The binding site on the target, a betaproteobacterial phosphoribosyl-dephospho-CoA transferase, posed a problem of mixed chemistry. Its strands carried small hydrophobic patches, bordered by the long, flexible, positively charged side chains of arginine and lysine. A binder had to cover the nonpolar surface without stranding those charges away from water or from a partner. The starting point was an acidic, helical minibinder of 84 residues.

Target sequence: MSCVGPGLARPHDLLWLDPAAVPSAPHGAERPIWPHWRNAAWPVVVRRDHCSPYIPVGLRGATRSQRYAAWTLPGHILNIVTPETLARTRAWLTHPQHALPSMRALRSLADDLDRCGLPWGPTGSTGFCLATKTSLLRHDSDLDLRIRASSPLTRDEVEYLGHLADRVACRLDIQIETGSGGFALNEWRARRGQVLLKTNHGPILTADPWADPWAETHARTVEPAS

Starting binder sequence: MEDEEDYDEEEFERLLKKLKNFKKDLDSEDEEEFEKFYKKLKKKYKKVKDNPEDEEDYQNNIYWAVLEVKLFIWRIDPFFDDFN

Predicted starting complex, target first:
């Protein structure tokens, strides 16, 4: 088994860590320990944040309340499963919950998503359950998909993806990853002129999610609720 | 495709349902912050619904309410990226 470099772990990737590794504390926290409910056989999920050389991760447990933000190091990674790998292997076909609406949606849409020509795969709770072969999904679970589009989506691509989403019964949450961050396809389709781009440096409102958010114009930082 | 107005209202109602489910997962400190946030959000939404200046004003306020919910979840959930 080999370690992977820091540039290989991207948001939504699932990382299996060395069971002996402890969590990192990049910002002066006391030496953290893993939560007592952690299943070390389960992967952590890469989240959006930044503190090189650390990798921001989220831990998921058996219940929805078992959630924990942490940091790890590239040298602690034993294995990576990406959303694209789950899509390529059609992991839902052999999953115990294959009959749930979200899994049926994957079965129904996968070939058409491949035909779009953009890398894609399931994320969120569905991606996690597929990778771990656990039965944690509910009948009303949304299907989260990530699609990579390093160049702006064409009008035809947006329309095609939107029609796929309309075809299934469960809610399909498509997030477009531009390289700078992720944004919701449904928000883009609504044509309000801006989208909320989720970046490693926080959310921003932008009219062009493919533009460098920090280059020639300041993106408007969205004021949090207080 | 639905127009912008239908999207924002449907999104807001969807997020309110997800917030109610999310509340079940909070510890007591976060639950208190949630209740304060939810109370303010509900008051704002009622005001907007009852007294819009026009349809565009109503839709803009609903859009910002959707954004406020997403930013709140961003603060307290390491899996915000999955909360769309």
């Amino acid at each position: 088994m080999s370690c992977v470099g820091p540039g290989l772990a991207r948001p939504h990737d699932l990382l299996w860590l060395d069971p002996a590794a402890v969590p990192s504390a990049p910002h002066g926290a006391e030496r953290p320990i893993w939560p007592h409910w952690r299943n070390a056989a389960w992967p952590v999920v890469v989240r959006r944040d930044h503190c090189s050389p650390y990798i921001p991760v989220g831990l998921r447990g058996a219940t929805r309340s078992q959630r924990y933000a942490a940091w790890t190091l590239p040298g602690h990674i034993l294995n990576i499963v990406t959303p694209e790998t789950l899509a390529r292997t059609r992991a839902w076909l052999t999953h115990p919950q294959h009959a749930l609406p979200s899994m049926r949606a994957l079965r129904s849409l996968a070939d058409d998503l491949d035909r779009c020509g953009l890398p894609w795969g399931p994320t969120g709770s569905t991606g996690f359950c597929l990778a771990t072969k656990t039965s944690l999904l509910r009948h009303d679970s949304d299907l989260d998909l990530r699609i990579r589009a390093s160049s702006p989506l064409t009008r035809d691509e947006v329309e095609y993806l939107g029609h796929l989403a309309d075809r299934v019964a469960c809610r399909l949450d498509i997030q477009i990853e531009t390289g700078s961050g992720g944004f919701a396809l449904n928000e883009w389709r609504a044509r309000r002129g801006q989208v909320l781009l989720k970046t490693n440096h926080g959310p921003i409102l932008t009219a062009d999610p493919w533009a460098d958010p920090w280059a020639e114009t300041h993106a408007r930082t969205v004021e949090p609720a207080s | 495709m639905e127009d912008e107005e239908d999207y924002d209202e449907e999104e807001f109602e969807r997020l309110l349902k997800k917030l109610k489910n999310f509340k079940k997962d909070l510890d007591s400190e976060d639950e208190e912050e949630f209740e304060k946030f939810y109370k303010k959000l509900k008051k704002k939404y009622k005001k907007v619904k009852d007294n819009p200046e026009d349809e565009e004003d109503y839709q803009n306020n609903i859009y910002w309410a959707v954004l406020e919910v997403k930013l709140f979840i961003w603060r307290i959930d390491p899996f915000f990226d999955d909360f769309n």

All structures and effects on binding described here were computed, and are at best plausible estimates rather than measurements. Each mutant was built on the best design so far, called the template, and compared with it. Mutations always refer to the binder.

## Mutant 1: Phe79

The first mutation was Phe79 to Leu, in the binder's C-terminal loop, where the ring had rested against Val45, Gly58, Leu59, Arg60 and Arg67 of the target. The mutant ranked worse and was set aside. The binder moved, and leucine met the target's Arg47, Arg67, Tyr68 and Ala69 instead. A broad, flat ring probably covered the original patch better than a smaller, branched side chain could.

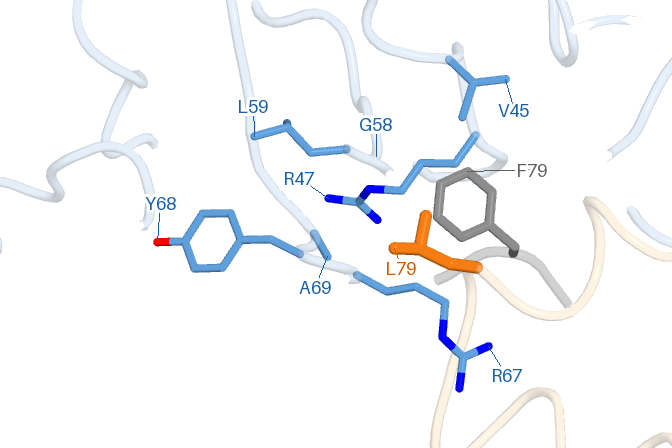
Phe79 to Leu near target Val45, Gly58, Leu59 and Arg67, with the old side chain in gray, the new one in orange and target residues in blue. Only one of the repeated predictions is pictured each time, with dashes for its possible hydrogen bonds; a bond that most other predictions lack is treated as absent in the text.

## Mutant 2: Asn60

Asn60, which lay in the third helix and hydrogen-bonded to the target's Arg192, was changed to His. The mutation was predicted to be tolerated but brought no gain, so the template stayed. Histidine made no lasting contact with the target. Either the hydrogen bond was worth little, or new contacts elsewhere offset its loss, including a salt bridge from binder Glu4 to target Arg191.

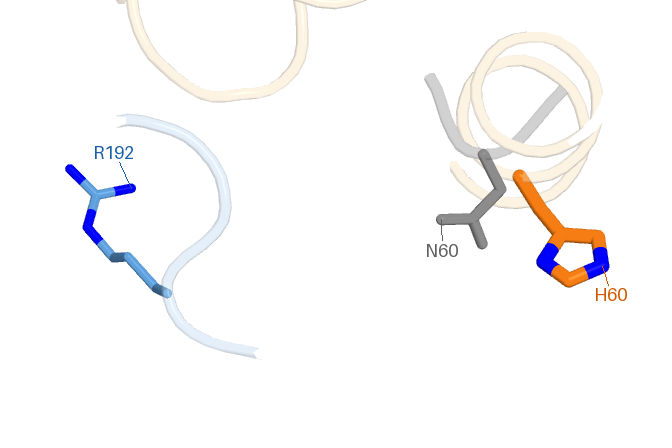
Asn60 to His, shown with target Arg192.

## Mutant 3: Arg14

Arg14 to Glu reversed a charge in the first helix. The arginine had formed a salt bridge with the target's Asp142 while lying against the like-charged Arg171. This mutant came out behind in the prediction and was dropped. Glutamate found no stable partner, and the binder settled differently. The lost salt bridge, perhaps with repulsion from Asp142, was the likely cost.

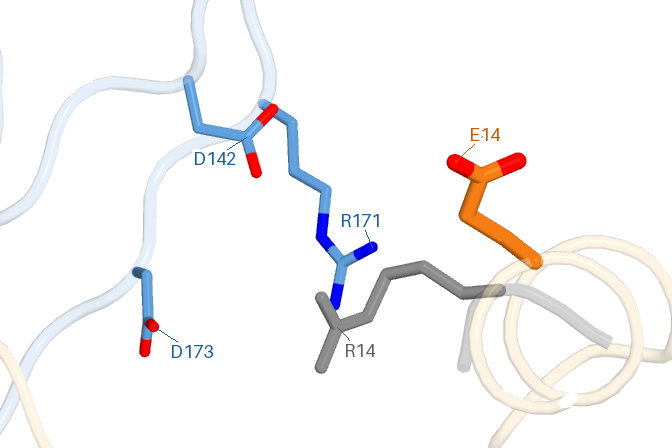
Arg14 to Glu, with target Asp142, Arg171 and Asp173.

## Mutant 4: Glu56 and Asp82

Glu56 to Asp in the third helix was combined with Asp82 to Ile in the C-terminal loop. Glu56 had made no persistent contact, whereas Asp82 had touched the target's Gly124, close to the negative charge of Asp144. Together the mutations were predicted to strengthen binding, and this mutant became the template.

In the adjusted complex, Asp56 paired with the target's Arg192 and Ile82 lay against His12, Val45 and Arg47. Binder Tyr63 also gained contacts with target Glu187, Ala190 and Gln194. Exchanging a repelled carboxylate for hydrophobic contact was a plausible benefit, but it could not be separated from the effect of Asp56.

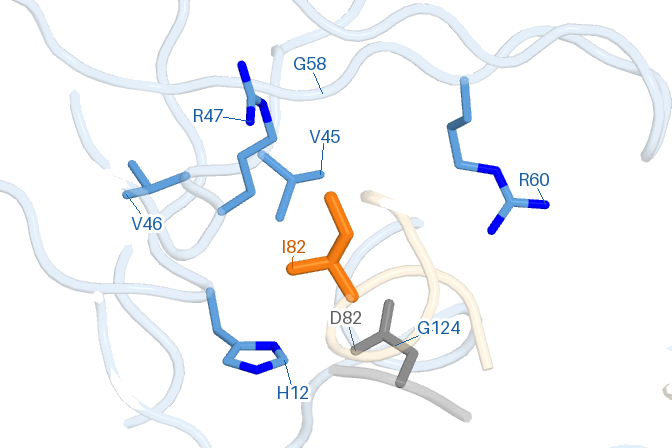
Asp82 to Ile, with target residues including His12, Val45, Arg47 and Gly124.

## Mutant 5: Tyr63

Tyr63 to Trp enlarged a residue of the third helix. The tyrosine had hydrogen-bonded to the backbone of target Glu187 and Gln194, and had lain against Glu187, Ala190 and Arg192. The mutant ranked far worse and was rejected. Tryptophan kept only the contact with Arg192, and binder Trp64 and Leu67 lost contacts as well. The bulky indole probably did not fit the space and disturbed the neighbouring stretch of helix.

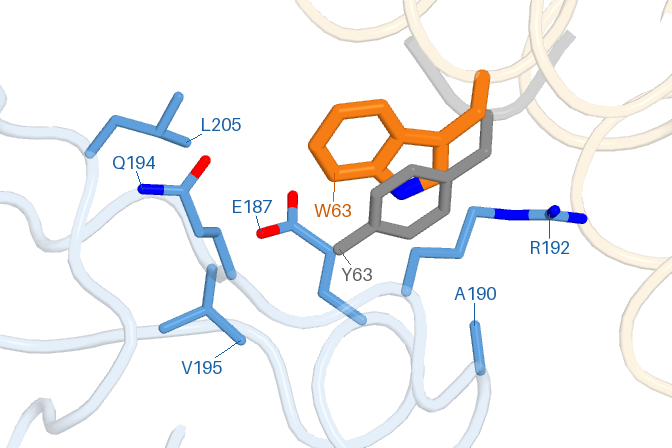
Tyr63 to Trp, with target residues including Glu187, Ala190, Arg192 and Gln194.

## Mutant 6: Trp74

Further along that helix, Trp74 had contacted the target's Arg48, Lys198 and Pro203. The mutation Trp74 to Tyr came out ahead in the prediction and was carried forward. Tyrosine stayed against Lys198 and Pro203, reached Leu196 and hydrogen-bonded to Lys198, although binder Asp81 lost its salt bridge to that lysine in this model. A smaller ring with a hydroxyl group seemed to suit a surface that was partly nonpolar and partly polar.

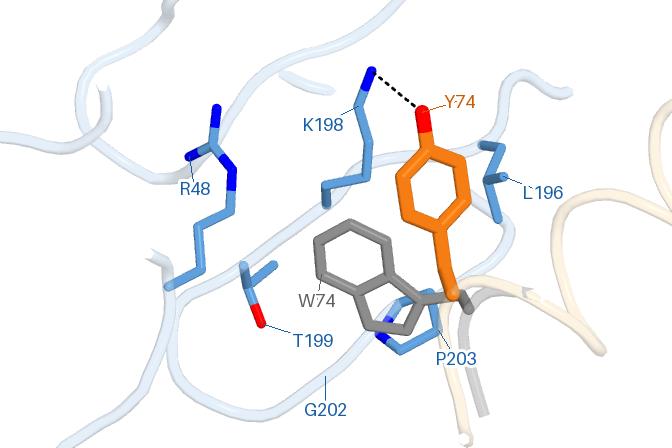
Trp74 to Tyr, with target residues including Arg48, Leu196, Lys198 and Pro203.

## Mutant 7: Asp3, Glu4, Leu71 and Asn84

This mutant combined Asp3 to Lys, Glu4 to Thr, Leu71 to Ala and Asn84 to Asp. The two N-terminal residues had lacked regular partners, Leu71 in the third helix had touched the target's Leu196 and Pro203, and the terminal Asn84 had only grazed Arg64 and Arg67. The set was predicted to be advantageous and became the new template.

Asp84 formed salt bridges with both arginines, and Ala71 kept the leucine's partners despite its smaller size. Lys3 brushed the target's Ala165 and Asp166, and Thr4 its Asp166 and Arg189. Binder Asp6 also paired with target Arg192. The terminal charge pairing offered the simplest explanation, though none of the four mutations was tested alone.

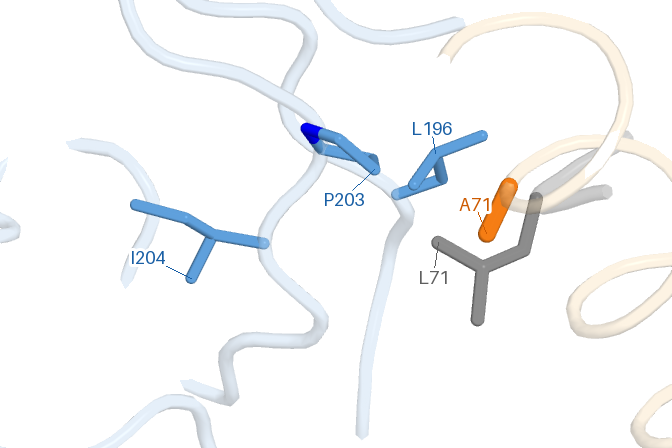
Leu71 to Ala, with target Leu196, Pro203 and Ile204.

## Mutant 8: Gln59

Gln59, in the third helix, had made only glancing contact with the target's Arg192. With Gln59 to Ile, the design ranked about the same, and the template was retained. Isoleucine touched the arginine just as lightly, so the position was probably too peripheral for a hydrophobic side chain to bury much surface.

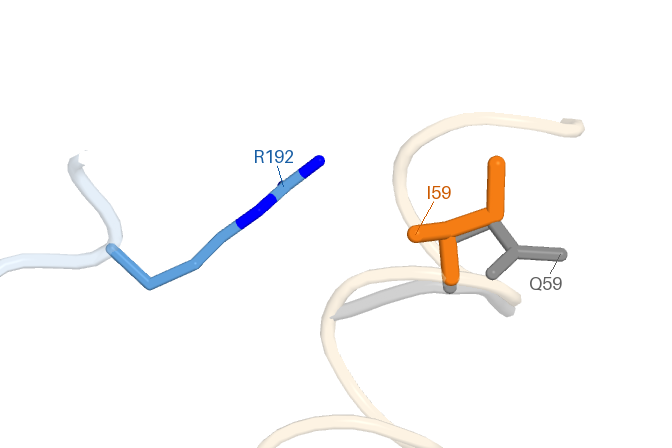
Gln59 to Ile, shown with target Arg192.

## Mutant 9: Lys70 and Pro78

Lys70 to Phe and Pro78 to Phe introduced two aromatic rings. The lysine, in the third helix, had formed a salt bridge with the target's Glu187, and the proline, in the following loop, had rested on Ala69. The pair was predicted to weaken binding and was not kept.

Phe70 scarcely reached the target's Leu196, whereas Phe78 spread over Arg47, Gly58, Arg67, Tyr68 and Ala69. The binder was displaced, and its Asp56 parted from target Arg192. The extra contact evidently did not pay for the losses, which could have arisen from the missing lysine charge, a ring crowding the loop, or both.

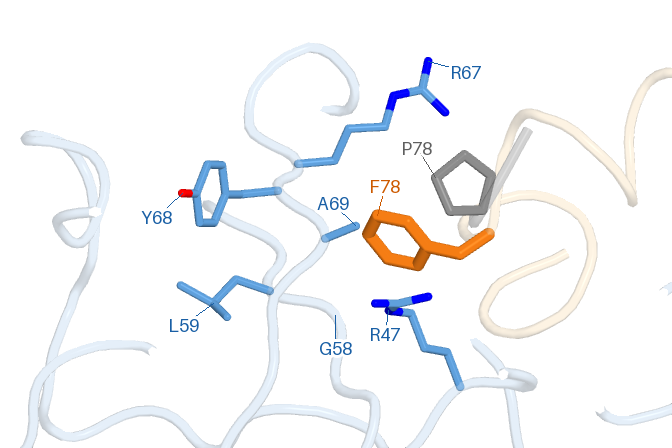
Pro78 to Phe, with target residues including Arg47, Gly58, Arg67, Tyr68 and Ala69.

## Mutant 10: Thr4, Asp6, Tyr63 and Arg75

The mutations were Thr4 to Pro, Asp6 to Gln, Tyr63 to Asp and Arg75 to Lys. On the target, Thr4 had skimmed Asp166 and Arg189, Asp6 had paired with Arg192, Tyr63 had bonded to the backbone of Glu187 and Gln194, and Arg75 had touched Pro203. Predicted binding was essentially unchanged, and the template stood.

Asp63 formed a salt bridge with Arg192 while Gln6 gave one up. Pro4 lay against Arg189, and Lys75 stayed on Pro203. The tyrosine's hydrogen bonds were therefore dispensable in this combination, which suggested that tryptophan had suffered more from its bulk than from their loss.

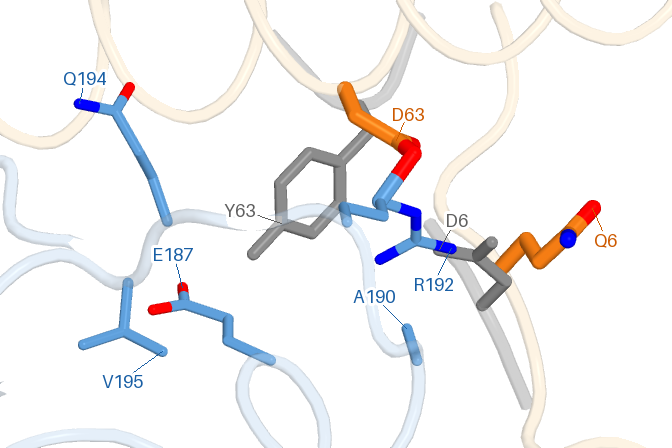
Tyr63 to Asp and Asp6 to Gln, with target residues including Glu187, Arg192 and Gln194.

## Mutant 11: Glu5 and Ile82

Glu5 to Asp and Ile82 to Val shortened a side chain in each terminal loop. Glu5 had lightly touched the target's Asn186, and Ile82 had sat against His12, Val45 and Arg47. The mutant finished level with the template in the prediction and was not adopted. Valine preserved the isoleucine's contacts, suggesting that either branched residue would serve. Asp5 gained a salt bridge to target Arg189, perhaps offset by binder Asp84 losing its bridge to Arg64.

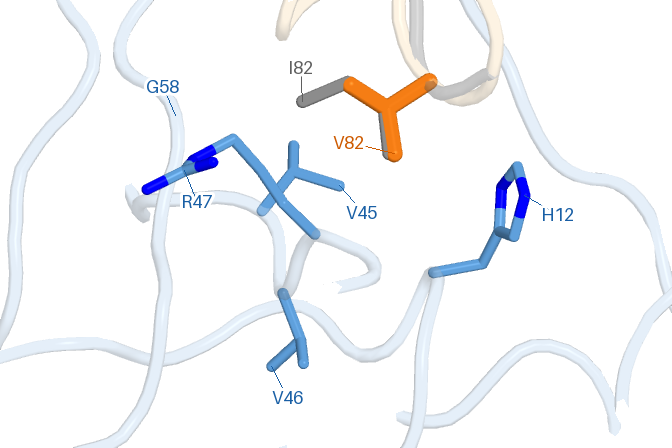
Ile82 to Val, with target residues including His12, Val45 and Arg47.

## Mutant 12: Asp25

Asp25, in the first helix, had no consistent contact with the target in this template. Asp25 to Glu was predicted to be neutral and was left out. The longer side chain carried the same charge and still found no partner, which presumably explained the indifference.

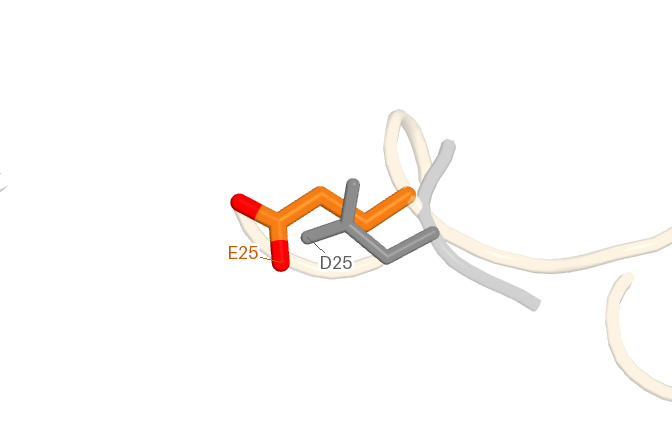
Asp25 to Glu, with no target residue close enough to be drawn.

## Mutant 13: Glu2

Glu2 to Leu removed a charge from the N-terminal loop, at a position without a regular target partner. The ranking hardly moved, and the template was unchanged. Leucine also stayed clear of the target. Binder Phe37 and Lys40 gained contacts with target Ala225, but these had no evident link to the mutation.

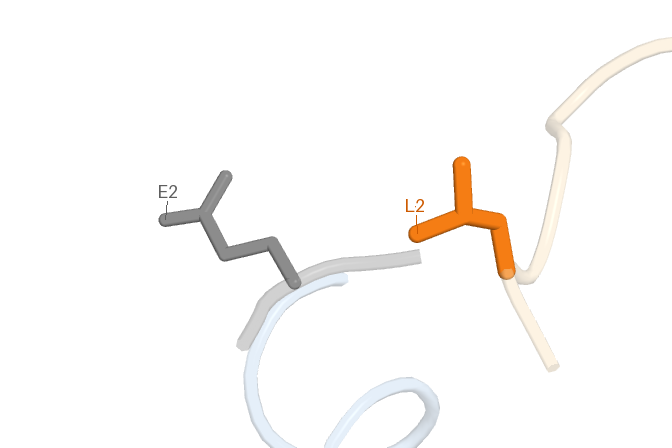
Glu2 to Leu, with the old binder laid onto the new pose and no target residue close enough to be drawn.

## Mutant 14: Asp81

In the template's C-terminal loop, Asp81 had hydrogen-bonded to the target's His12 and formed salt bridges with Arg48 and Lys198. Asp81 to Ser was predicted to be damaging and was discarded. Serine remained only in faint contact with those residues. Being short and uncharged, it probably could not replace a carboxylate between two positive side chains.

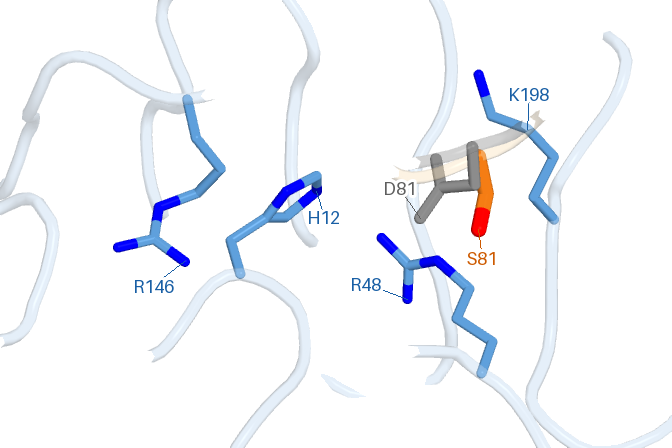
Asp81 to Ser, with target His12, Arg48, Arg146 and Lys198.

## Mutant 15: Pro78

Pro78 to Lys placed a flexible, charged residue where the proline had met the target's Ala69. The mutant ranked neither better nor worse, so the template remained. Lysine kept that contact despite approaching the like-charged Arg47. Proline itself thus appeared inessential, and its removal alone was unlikely to explain the result of the double phenylalanine mutant.

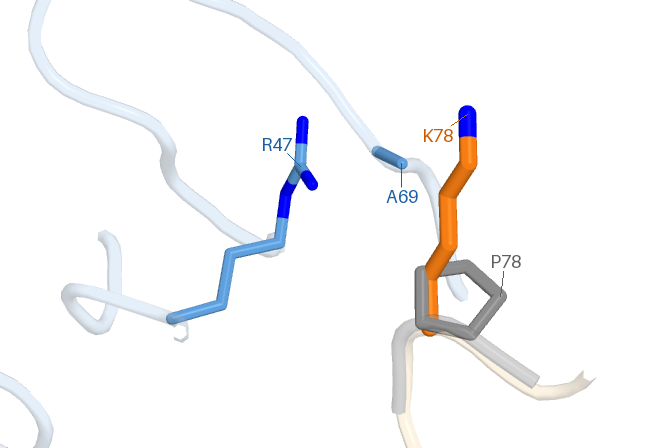
Pro78 to Lys, with target Arg47 and Ala69.

## The resulting design

The best design was mutant 7, which carried Asp3 to Lys, Glu4 to Thr, Glu56 to Asp, Leu71 to Ala, Trp74 to Tyr, Asp82 to Ile and Asn84 to Asp. It ranked far better than the starting binder, and its interface was predicted with confidence.

Final binder sequence: MEKTEDYDEEEFERLLKKLKNFKKDLDSEDEEEFEKFYKKLKKKYKKVKDNPEDEDDYQNNIYWAVLEVKAFIYRIDPFFDIFD

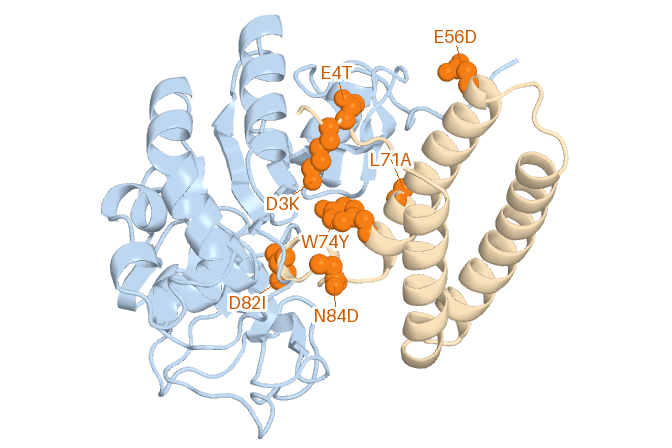
The final complex, with the target in pale blue, the binder in pale orange and side chains that differ from the start as orange spheres.

## What the predictions favored

The modelled interface rested mainly on the binder's third helix and C-terminal loop. In the loop, the predictions favored a carboxylate at position 81, between target Arg48 and Lys198, and a branched hydrophobic residue at 82, against His12 and Val45. Phenylalanine was preferred to leucine at 79 in the starting design. In the final model that ring lay along target Arg67, Tyr68 and Ala69, while binder Phe83, never mutated, covered the patch around Val45 and Leu59. Acidic residues at 56 and 84, facing target Arg192 and Arg64 with Arg67 respectively, belonged to the improved designs, though neither was tested alone.

Along the helix, the predictions favored tyrosine over tryptophan at 74 and especially at 63, where aspartate was also accepted in combination. Binder Leu67 and Ala71 supplied compact nonpolar contact with target Val195, Leu196, Pro203 and Leu205, and Lys70 paired with target Glu187. The changes to avoid were excess bulk at 63, loss of the charge at 81, phenylalanines at 70 and 78 together and, in the starting arrangement, charge reversal at 14. The substitutions tried singly at 2, 25, 59 and 60 made little difference to predicted binding.